Interviewer: The target is a PqqD family protein from Hyphomicrobiales.
Target sequence: MSVGEDFANSVYSLSEQTSLQALGEDEGGVLLKLESGEIYTINDTACAFLANLDGHRNVRDCIGPILADFDVDEATLLSDLEELVVELEAESLVTKS
Starting binder: NKKPSKKFLIKLVIKIPEEIFEAYKKGLDPEILEKLIEKYAEYAAEYIKEEFGWSDEQAEKAKEALYEIIIELLKRYQ

Structure prediction before any mutation:
């Protein structure tokens, strides 16, 4: 079974104690990890993805707007997102449902 | 026309110093506390500007966002 298919079918949300502040249209954002006070920056593509996480839709359903707005194919996007999510989970910024 | 896609990037920038949390808990003069928070928000925004090549306008937005988020964090820290 493909690892990319398992990831695409997974459901994520921002961790309960994480706050995302977008800086504007097509501008990145900042994440604050409320329990530790750690501040992260994210670029515009990461911000677009994280803003779509709701804890209900799987990754494949969350990326539709990104595929529509950005010049990237689905396979490449999913591969890049899987790498990003590994980093985010390691920092407890997102939670898998 | 679609936007150019970029590799996703997340980077730890700064951690709010423990002294801000301690000052809040001790009931430091609110005016002094706000100035400390503004100082750290400005520092963090300038660091982000340099690391990500942001404009002065983007850095000012980041400073304002960071100030608000730090205030919100302190309210929840108790």
């Amino acid at each position: 079974m493909s690892v990319g298919e398992d990831f695409a079918n997974s459901v994520y949300s921002l961790s309960e104690q994480t706050s995302l502040q977008a800086l504007g249209e097509d501008e990145g954002g900042v994440l604050l990890k409320l329990e530790s006070g750690e501040i992260y920056t994210i670029n515009d593509t990461a911000c677009a993805f994280l803003a779509n996480l709701d804890g209900h839709r799987n990754v494949r359903d969350c990326i539709g707007p990104i595929l529509a707005d950005f010049d990237v194919d689905e396979a490449t996007l999913l591969s890049d997102l899987e790498e990003l999510v590994v980093e985010l989970e390691a920092e407890s910024l997102v939670t898998k449902s | 026309n679609k936007k150019p896609s970029k590799k996703f990037l997340i980077k730890l920038v700064i951690k709010i110093p423990e002294e801000i949390f301690e000052a809040y808990k001790k009931g430091l003069d609110p005016e002094i506390l706000e100035k400390l928070i503004e100082k750290y928000a400005e520092y963090a925004a300038e660091y982000i500007k340099e690391e990500f090549g942001w404009s002065d306008e983007q850095a000012e937005k980041a400073k304002e966002a960071l100030y608000e988020i730090i205030i919100e964090l302190l309210k929840r820290y108790q």
Every structure and every binding outcome discussed here is computed, and none has been measured in a laboratory. Were the starting binder, our first parent, to carry N1H and Y77R, how would it fare against the target?

Designer: Likely better than the parent, by prediction, so both changes carry forward. The starting binder has no reliable modelled placement, so there are no old contacts to compare. In the new model, binder residue R77, on the third helix, hydrogen-bonds through its side chain to the backbone of the target's E35. H1, in the loop at the front of the chain, keeps no lasting contact. Arginine's long, polar side chain suits such a bond, but the two changes came together, so neither can claim the gain.

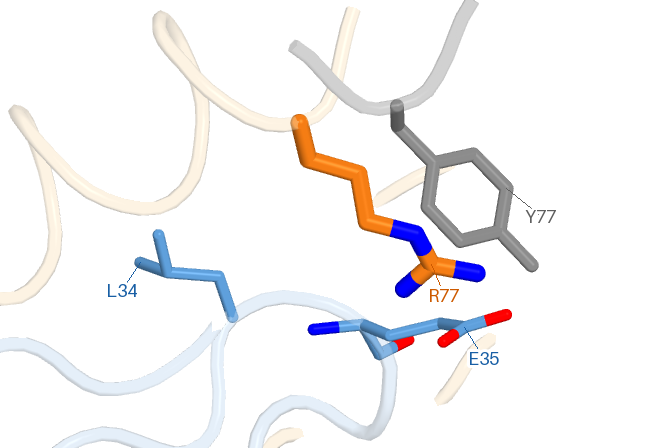
Close-up of Y77R near the target's L34 and E35, with the old side chain gray, the new one orange and the target's residues blue. Each close-up shows one of several predicted models, with close polar atoms joined by dashes; the discussion ignores those that don't recur across predictions.

Interviewer: Tell me whether K11H together with W54L leaves the binder holding the target better or worse than the parent.

Designer: Worse, the model predicts, so the parent stays. In the parent, K11 sits on the binder's first strand, and its backbone pairs with the backbone of the target's T41. W54, in a loop, lies against the target's L23 and E27. The altered binder has no trustworthy placement, so the fate of those contacts is unknown. Leucine is smaller than tryptophan and may cover less surface, but the pair can't be separated here.

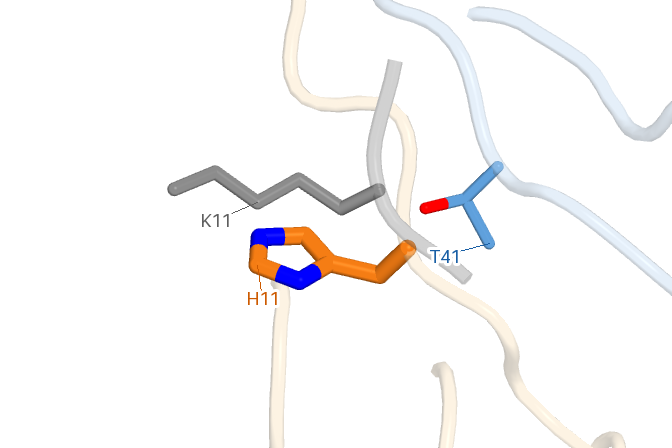
Close-up of K11H beside the target's T41.

Interviewer: If we make K11N on its own, do we lose affinity?

Designer: Yes, predicted affinity falls, and the parent is unchanged. This is the same strand position, where the parent's backbone bonds to the backbone of the target's T41. Again the altered binder can't be placed reliably, so I can't say whether that bond survives. Asparagine is a short, polar residue that generally fits strands poorly, which may be part of the trouble.

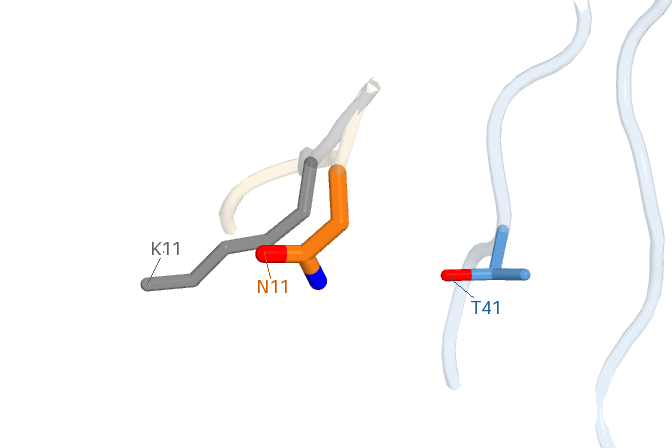
Close-up of K11N beside the target's T41.

Interviewer: Explain whether the variant with L9I and L73I gains or loses affinity compared with the parent.

Designer: It loses affinity in the prediction, and neither change is kept. In the parent, L9 is a loop residue resting on the target's E83, while L73, on the third helix, covers the target's L32, L34 and G37. The new contacts can't be read with any confidence. Both swaps keep the side chain greasy and the same size, differing only in where it branches, so the known contacts don't explain the drop or say which change matters.

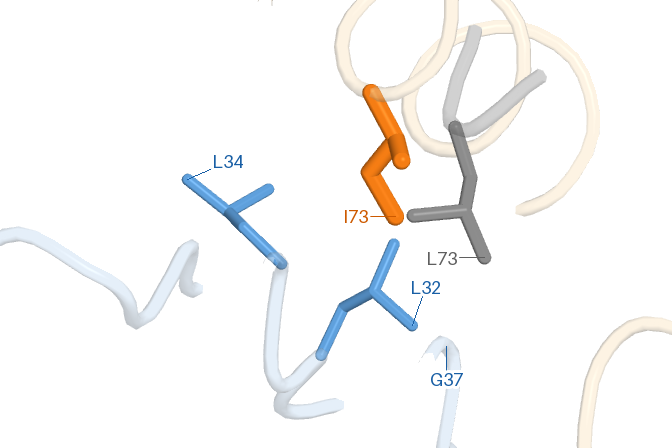
Close-up of L73I with the target's L32, L34 and G37.

Interviewer: What does R76Y do to the interaction with the target?

Designer: It is predicted to tighten it, so Y76 joins the parent. R76 sits on the third helix and lies along the target's L34. Tyrosine keeps that contact and adds a hydrogen bond to the target's E35. Elsewhere, the binder's K3 now touches the target's D69, and its I48 reaches the target's L23. My inference is that tyrosine suits this mixed spot because its ring can lie on leucine while its hydroxyl bonds to a polar neighbor.

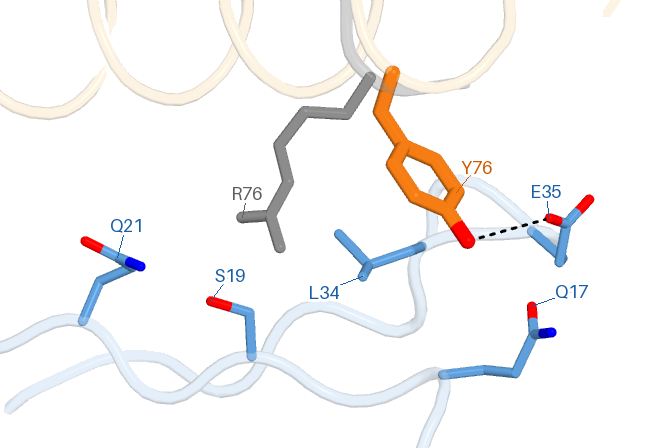
Close-up of R76Y with the target's Q17, S19, Q21, L34 and E35.

Interviewer: Does the variant with F8M and K11I retain, exceed or fall short of the parent's binding?

Designer: It exceeds it, by prediction, and both changes carry forward. F8, in the loop before the first strand, touches the target's N43, A46 and L84. M8 gives up N43 but takes in T45, A46, D80, L81 and L84. I11 keeps the backbone pairing with the target's T41. Nearby, the binder's K2 moves from the target's L67 and D71 toward D26, where it forms a salt bridge, and it now pairs with D69 by backbone. Methionine's flexible, greasy side chain may fit the varied surface around position 8, though the gain belongs to the pair.

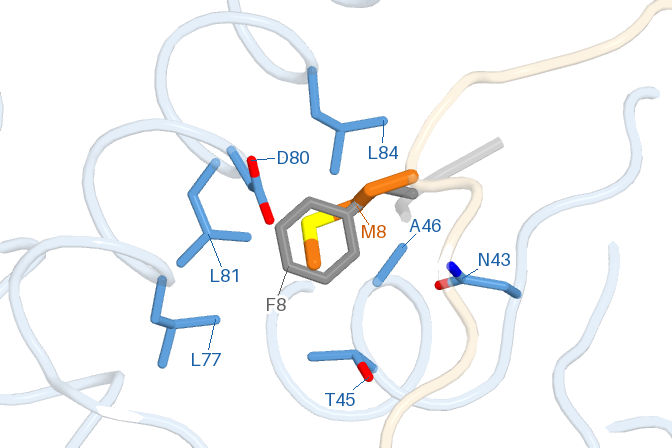
Close-up of F8M with the target's N43, T45, A46, L77, D80, L81 and L84.

Interviewer: Were the binder to carry F52L and I69A, how would it fare relative to the parent?

Designer: Likely worse than the parent, on the computed ranking, so both are dropped. F52, on the second helix, covers the target's T41, I42 and N43; L52 keeps only T41. I69, on the third helix, touches the target's Q21 and L32, and A69 still does. The binder's S5 loses its hydrogen bonds to the target's D44, and I10 loses I42, while P4, M8 and I16 pick up small contacts. Both new side chains are smaller, which may leave the surface less well covered, but the step doesn't say which one costs more.

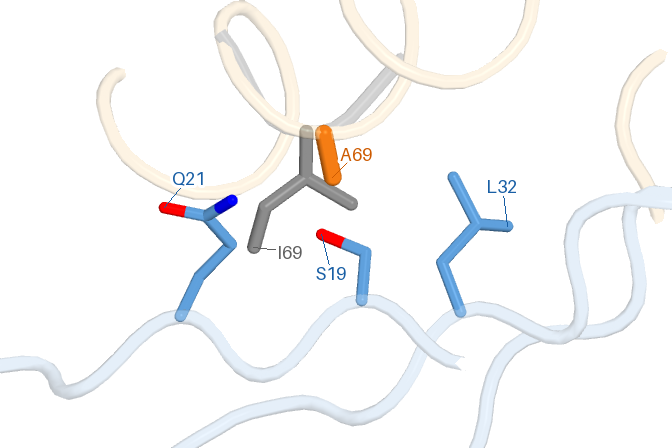
Close-up of I69A with the target's S19, Q21 and L32, the old binder laid onto the new pose.

Interviewer: Tell me whether W54F leaves the binder holding the target better or worse than the parent.

Designer: Worse, according to the prediction, and W54 stays. In its loop, tryptophan spans the target's L23 and E27. Phenylalanine keeps E27 but lets go of L23, although the binder's I48 now reaches that leucine. This change stands alone, so the loss is its own. Phenylalanine is still aromatic, so the likely problem is its smaller size.

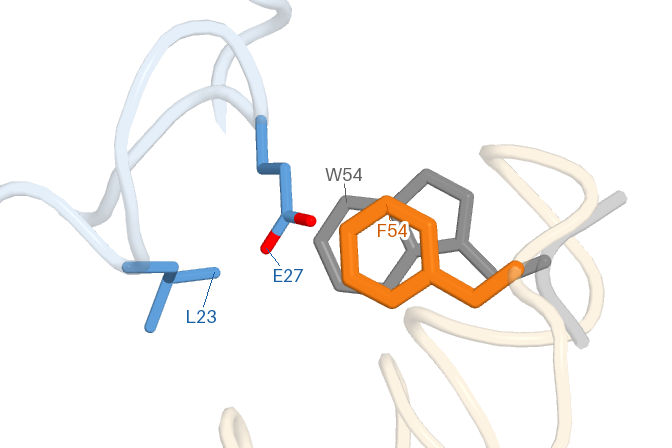
Close-up of W54F with the target's L23 and E27.

Interviewer: If we make L66R and Y76E together, do we lose affinity?

Designer: Yes, predicted affinity falls by a wide margin, and the parent holds. Both residues are on the third helix. L66 rests on the target's L23, while Y76 hydrogen-bonds to the target's Q17 and lies on L34. The altered binder has no dependable placement. Each swap puts a charge where the parent touches a leucine, a poor match in principle, but the two effects can't be told apart.

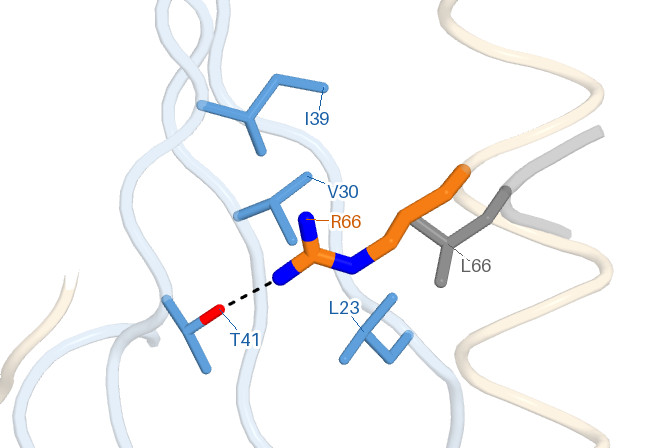
Close-up of L66R with the target's L23, V30, I39 and T41.

Interviewer: Explain whether the variant with I11Y and F52L gains or loses affinity compared with the parent.

Designer: It loses a great deal of affinity in the prediction, so neither change is adopted. I11 is the strand residue whose backbone pairs with the target's T41, and F52 covers T41, I42 and N43 from the second helix. The model can't place the new version reliably. Tyrosine is much bulkier than isoleucine and may crowd the strand, but with F52L alongside, that remains a guess.

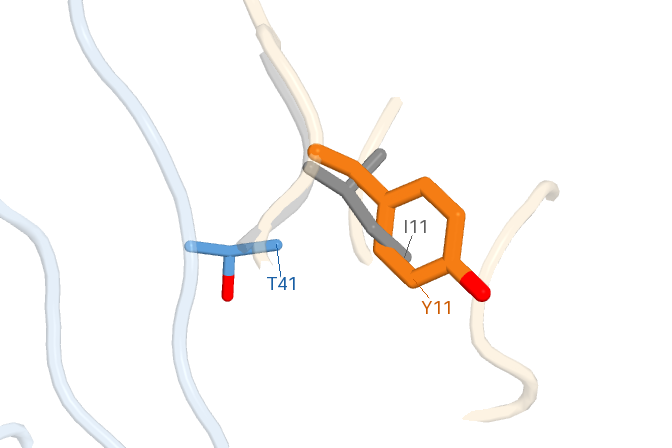
Close-up of I11Y beside the target's T41.

Interviewer: What do L12I and Q58Y do to the interaction with the target?

Designer: They are predicted to loosen it severely, and the parent is unchanged. L12, on the first strand, lies against the target's E38 and Y40. Q58, on the third helix, only grazes the target's E27. No reliable new contacts are available. L12 has the larger role in the parent, yet isoleucine is just as greasy, so the contacts don't explain so large a loss or assign it to one change.

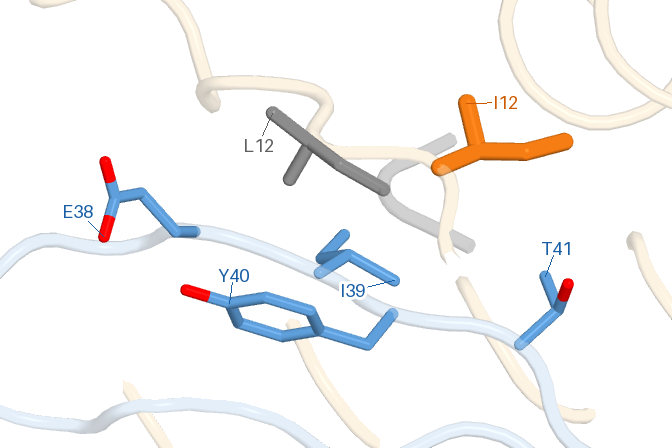
Close-up of L12I with the target's E38, I39, Y40 and T41.

Interviewer: Does the I10L variant retain, exceed or fall short of the parent's binding?

Designer: It exceeds it by a wide margin in the prediction, and L10 carries forward. Position 10 is in the loop just before the first strand. Both side chains touch the target's Y40, E87, L88 and E91, and both residues make a backbone hydrogen bond to E87. Leucine gives up I42 and gains L93. Around it, the binder's P4 and I11 gain contact with T45 and T41, and I48 with L23, while M8 loses T45. Leucine's different branching may suit this greasy pocket better, though the change in contacts looks modest beside the size of the gain.

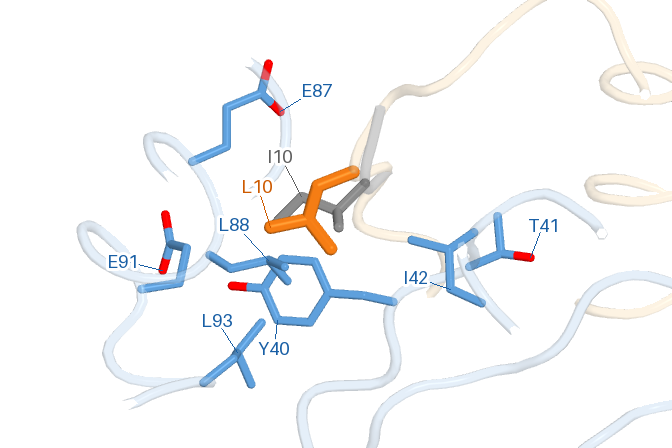
Close-up of I10L with the target's Y40, T41, I42, E87, L88, E91 and L93.

Interviewer: Were the binder to carry K15V, how would it fare relative to the parent?

Designer: Likely far worse than the parent, as modelled, so K15 stays. This lysine, on the first strand, lies along the target's E38. Valine keeps no lasting contact with the target. The binder's L10 also loses its backbone bond to E87, P4 loses T45 and F21 loses G37, while F52 gains T41. A plausible reason is charge: lysine is positive beside a negative glutamate, and valine is neutral.

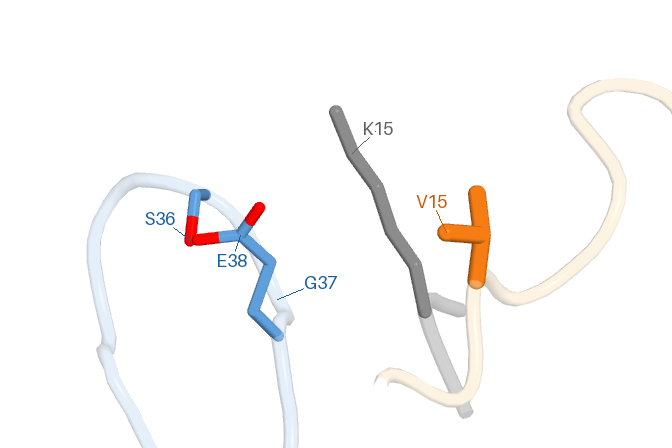
Close-up of K15V with the target's S36, G37 and E38.

Interviewer: Tell me whether L73G leaves the binder holding the target better or worse than the parent.

Designer: Much worse, the model predicts, and L73 remains. From the third helix, leucine covers the target's L32, L34, G37 and I39. Glycine makes only slight contact with L32 and L34. The binder's L10 also loses its backbone bond to E87 and its touch on E91. Glycine has no side chain to fill a greasy patch, which probably accounts for much of the loss, and here nothing else was changed.

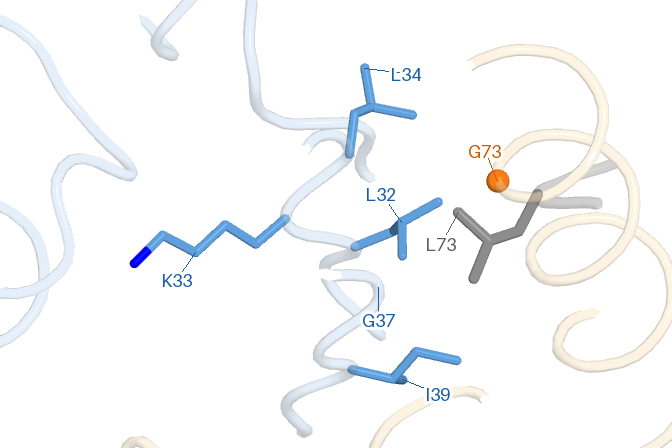
Close-up of L73G with the target's L32, K33, L34, G37 and I39.

Interviewer: If we make K15S, do we lose affinity?

Designer: Yes, predicted affinity drops sharply, and the parent is kept. Instead of lying along the target's E38, the residue now just grazes S36, G37 and E38. The backbone bond from the binder's L10 to E87 is lost again, and both I48 and L66 come away from L23. Serine is polar but short and uncharged, so it likely can't replace lysine's reach and charge.

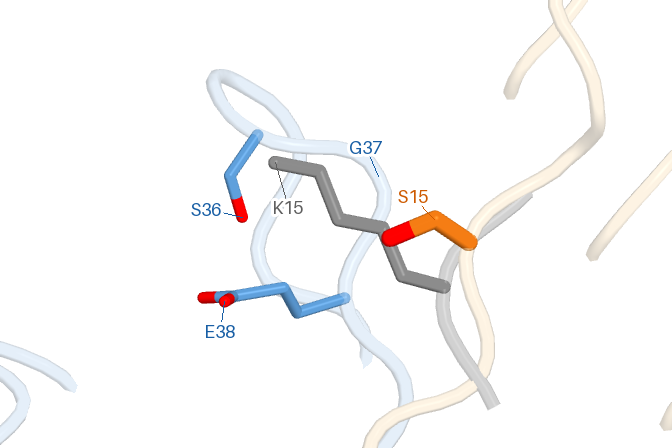
Close-up of K15S with the target's S36, G37 and E38.

Interviewer: Explain whether the variant with L12R and E72K gains or loses affinity compared with the parent.

Designer: It loses affinity heavily in the prediction, so both are set aside. L12 lies against the target's E38 and Y40 from the first strand, while E72, on the third helix, has no lasting contact with the target. The new placement is unreliable. Trading a greasy leucine for a charged arginine is a likely culprit, but this step alone can't clear E72K.

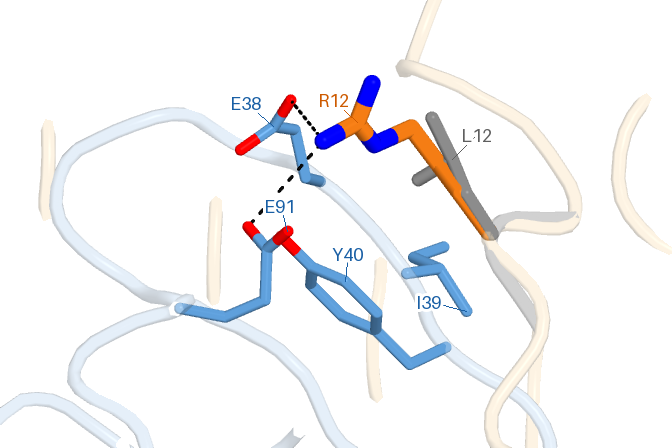
Close-up of L12R with the target's E38, I39, Y40 and E91.

Interviewer: Then what does E72K do to the interaction by itself?

Designer: Nothing notable; the interaction is predicted to hold at about the same strength, and the parent stays as it was. K72 gains a hydrogen bond to the target's Q21, while the neighboring L73 loses its contact with L32. Those shifts may roughly cancel. The result also points to L12R as the damaging half of the previous step.

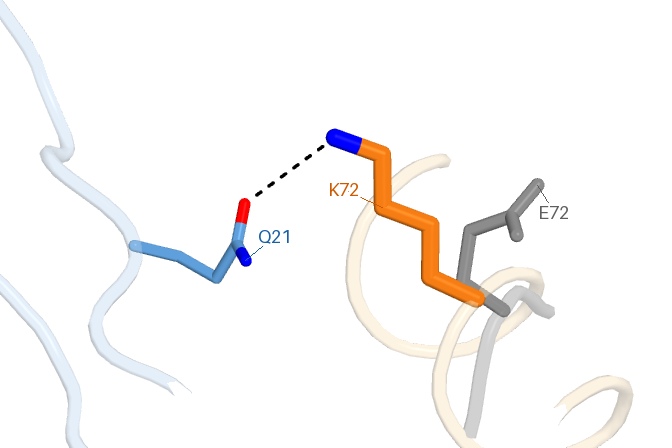
Close-up of E72K beside the target's Q21.

Interviewer: Does I11Y, now without F52L, retain, exceed or fall short of the parent's binding?

Designer: It falls far short, by prediction, and I11 stays. Tyrosine keeps the backbone pairing with the target's T41, but its side chain no longer rests on that residue. The binder's H1 loses its bond to the backbone of A68, and L73 loses I39, while F52 and A62 gain contact with T41 and L23. With the strand pairing intact, tyrosine's bulk is a reasonable suspect.

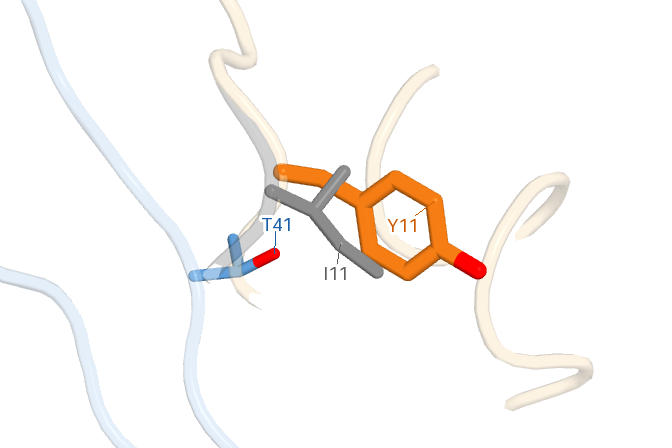
Close-up of I11Y beside the target's T41.

Interviewer: Were the binder to carry I69Q, how would it fare relative to the parent?

Designer: Likely far worse than the parent, on the computed ranking, so I69 is retained. Isoleucine, on the third helix, covers the target's Q21, V30 and L32. Glutamine gains hydrogen bonds to S19 and Q21 but loses V30. The binder's L10 loses its backbone bond to E87 as well. New polar bonds evidently don't make up for the change, perhaps because a polar side chain is a poor match for valine and leucine.

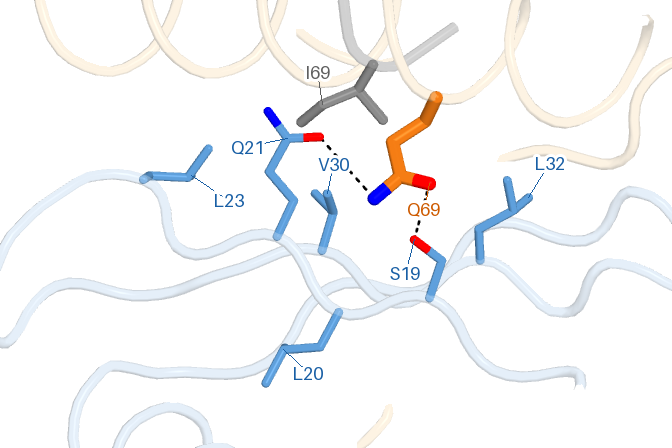
Close-up of I69Q with the target's S19, L20, Q21, L23, V30 and L32.

Interviewer: With all the steps told, which design stands as the best?

Designer: The one formed at the I10L step. It carries N1H, F8M, I10L, K11I, R76Y and Y77R, and it is predicted to bind far better than the starting binder.
Best design: HKKPSKKMLLILVIKIPEEIFEAYKKGLDPEILEKLIEKYAEYAAEYIKEEFGWSDEQAEKAKEALYEIIIELLKYRQ

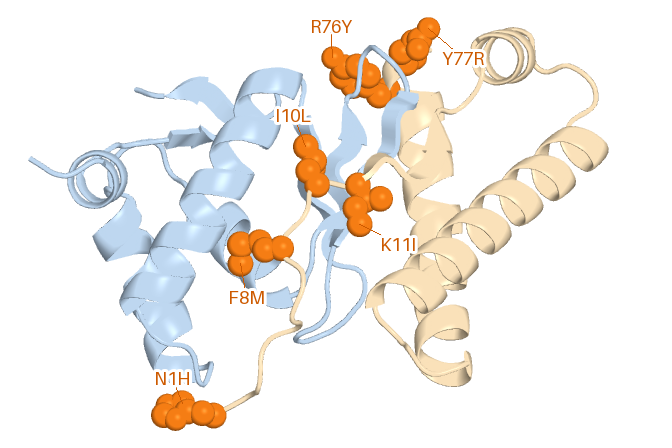
The whole complex, target pale blue and binder pale orange, with the side chains that differ from the start shown as orange spheres.

Interviewer: So what does this target want from a binder?

Designer: The predictions favor a first strand that pairs with the target's strand at G37 to T41, flanked by well-chosen side chains. At position 10, leucine is preferred to isoleucine, set among the target's Y40, L88 and L93. At 11, isoleucine is the best residue seen, though it arrived with F8M; asparagine and tyrosine each do worse alone, and histidine does worse in a pair. At 12, keep leucine: arginine looks harmful, and isoleucine fails alongside Q58Y. At 15, keep lysine beside the target's E38, since both valine and serine are predicted to cost a lot.

The third helix needs greasy side chains at 69 and 73 to cover the target's V30, L32, L34 and I39. Glutamine at 69 and glycine at 73 are clearly disfavored; alanine at 69 and isoleucine at 73 also fare worse, but only in pairs. Tyrosine at 76 is favored over arginine, touching both L34 and polar neighbors. Arginine at 77 looks useful, though it came with N1H.

In the loop at 54, tryptophan's size appears to matter, because even phenylalanine falls short. Phenylalanine at 52 and leucine at 66 are sensible to keep, but their replacements were only seen in combination. Position 72 seems tolerant of either charge. Above all, avoid shrinking the greasy contacts or putting polar or charged groups in their place, and don't assume that an added hydrogen bond will repay the loss.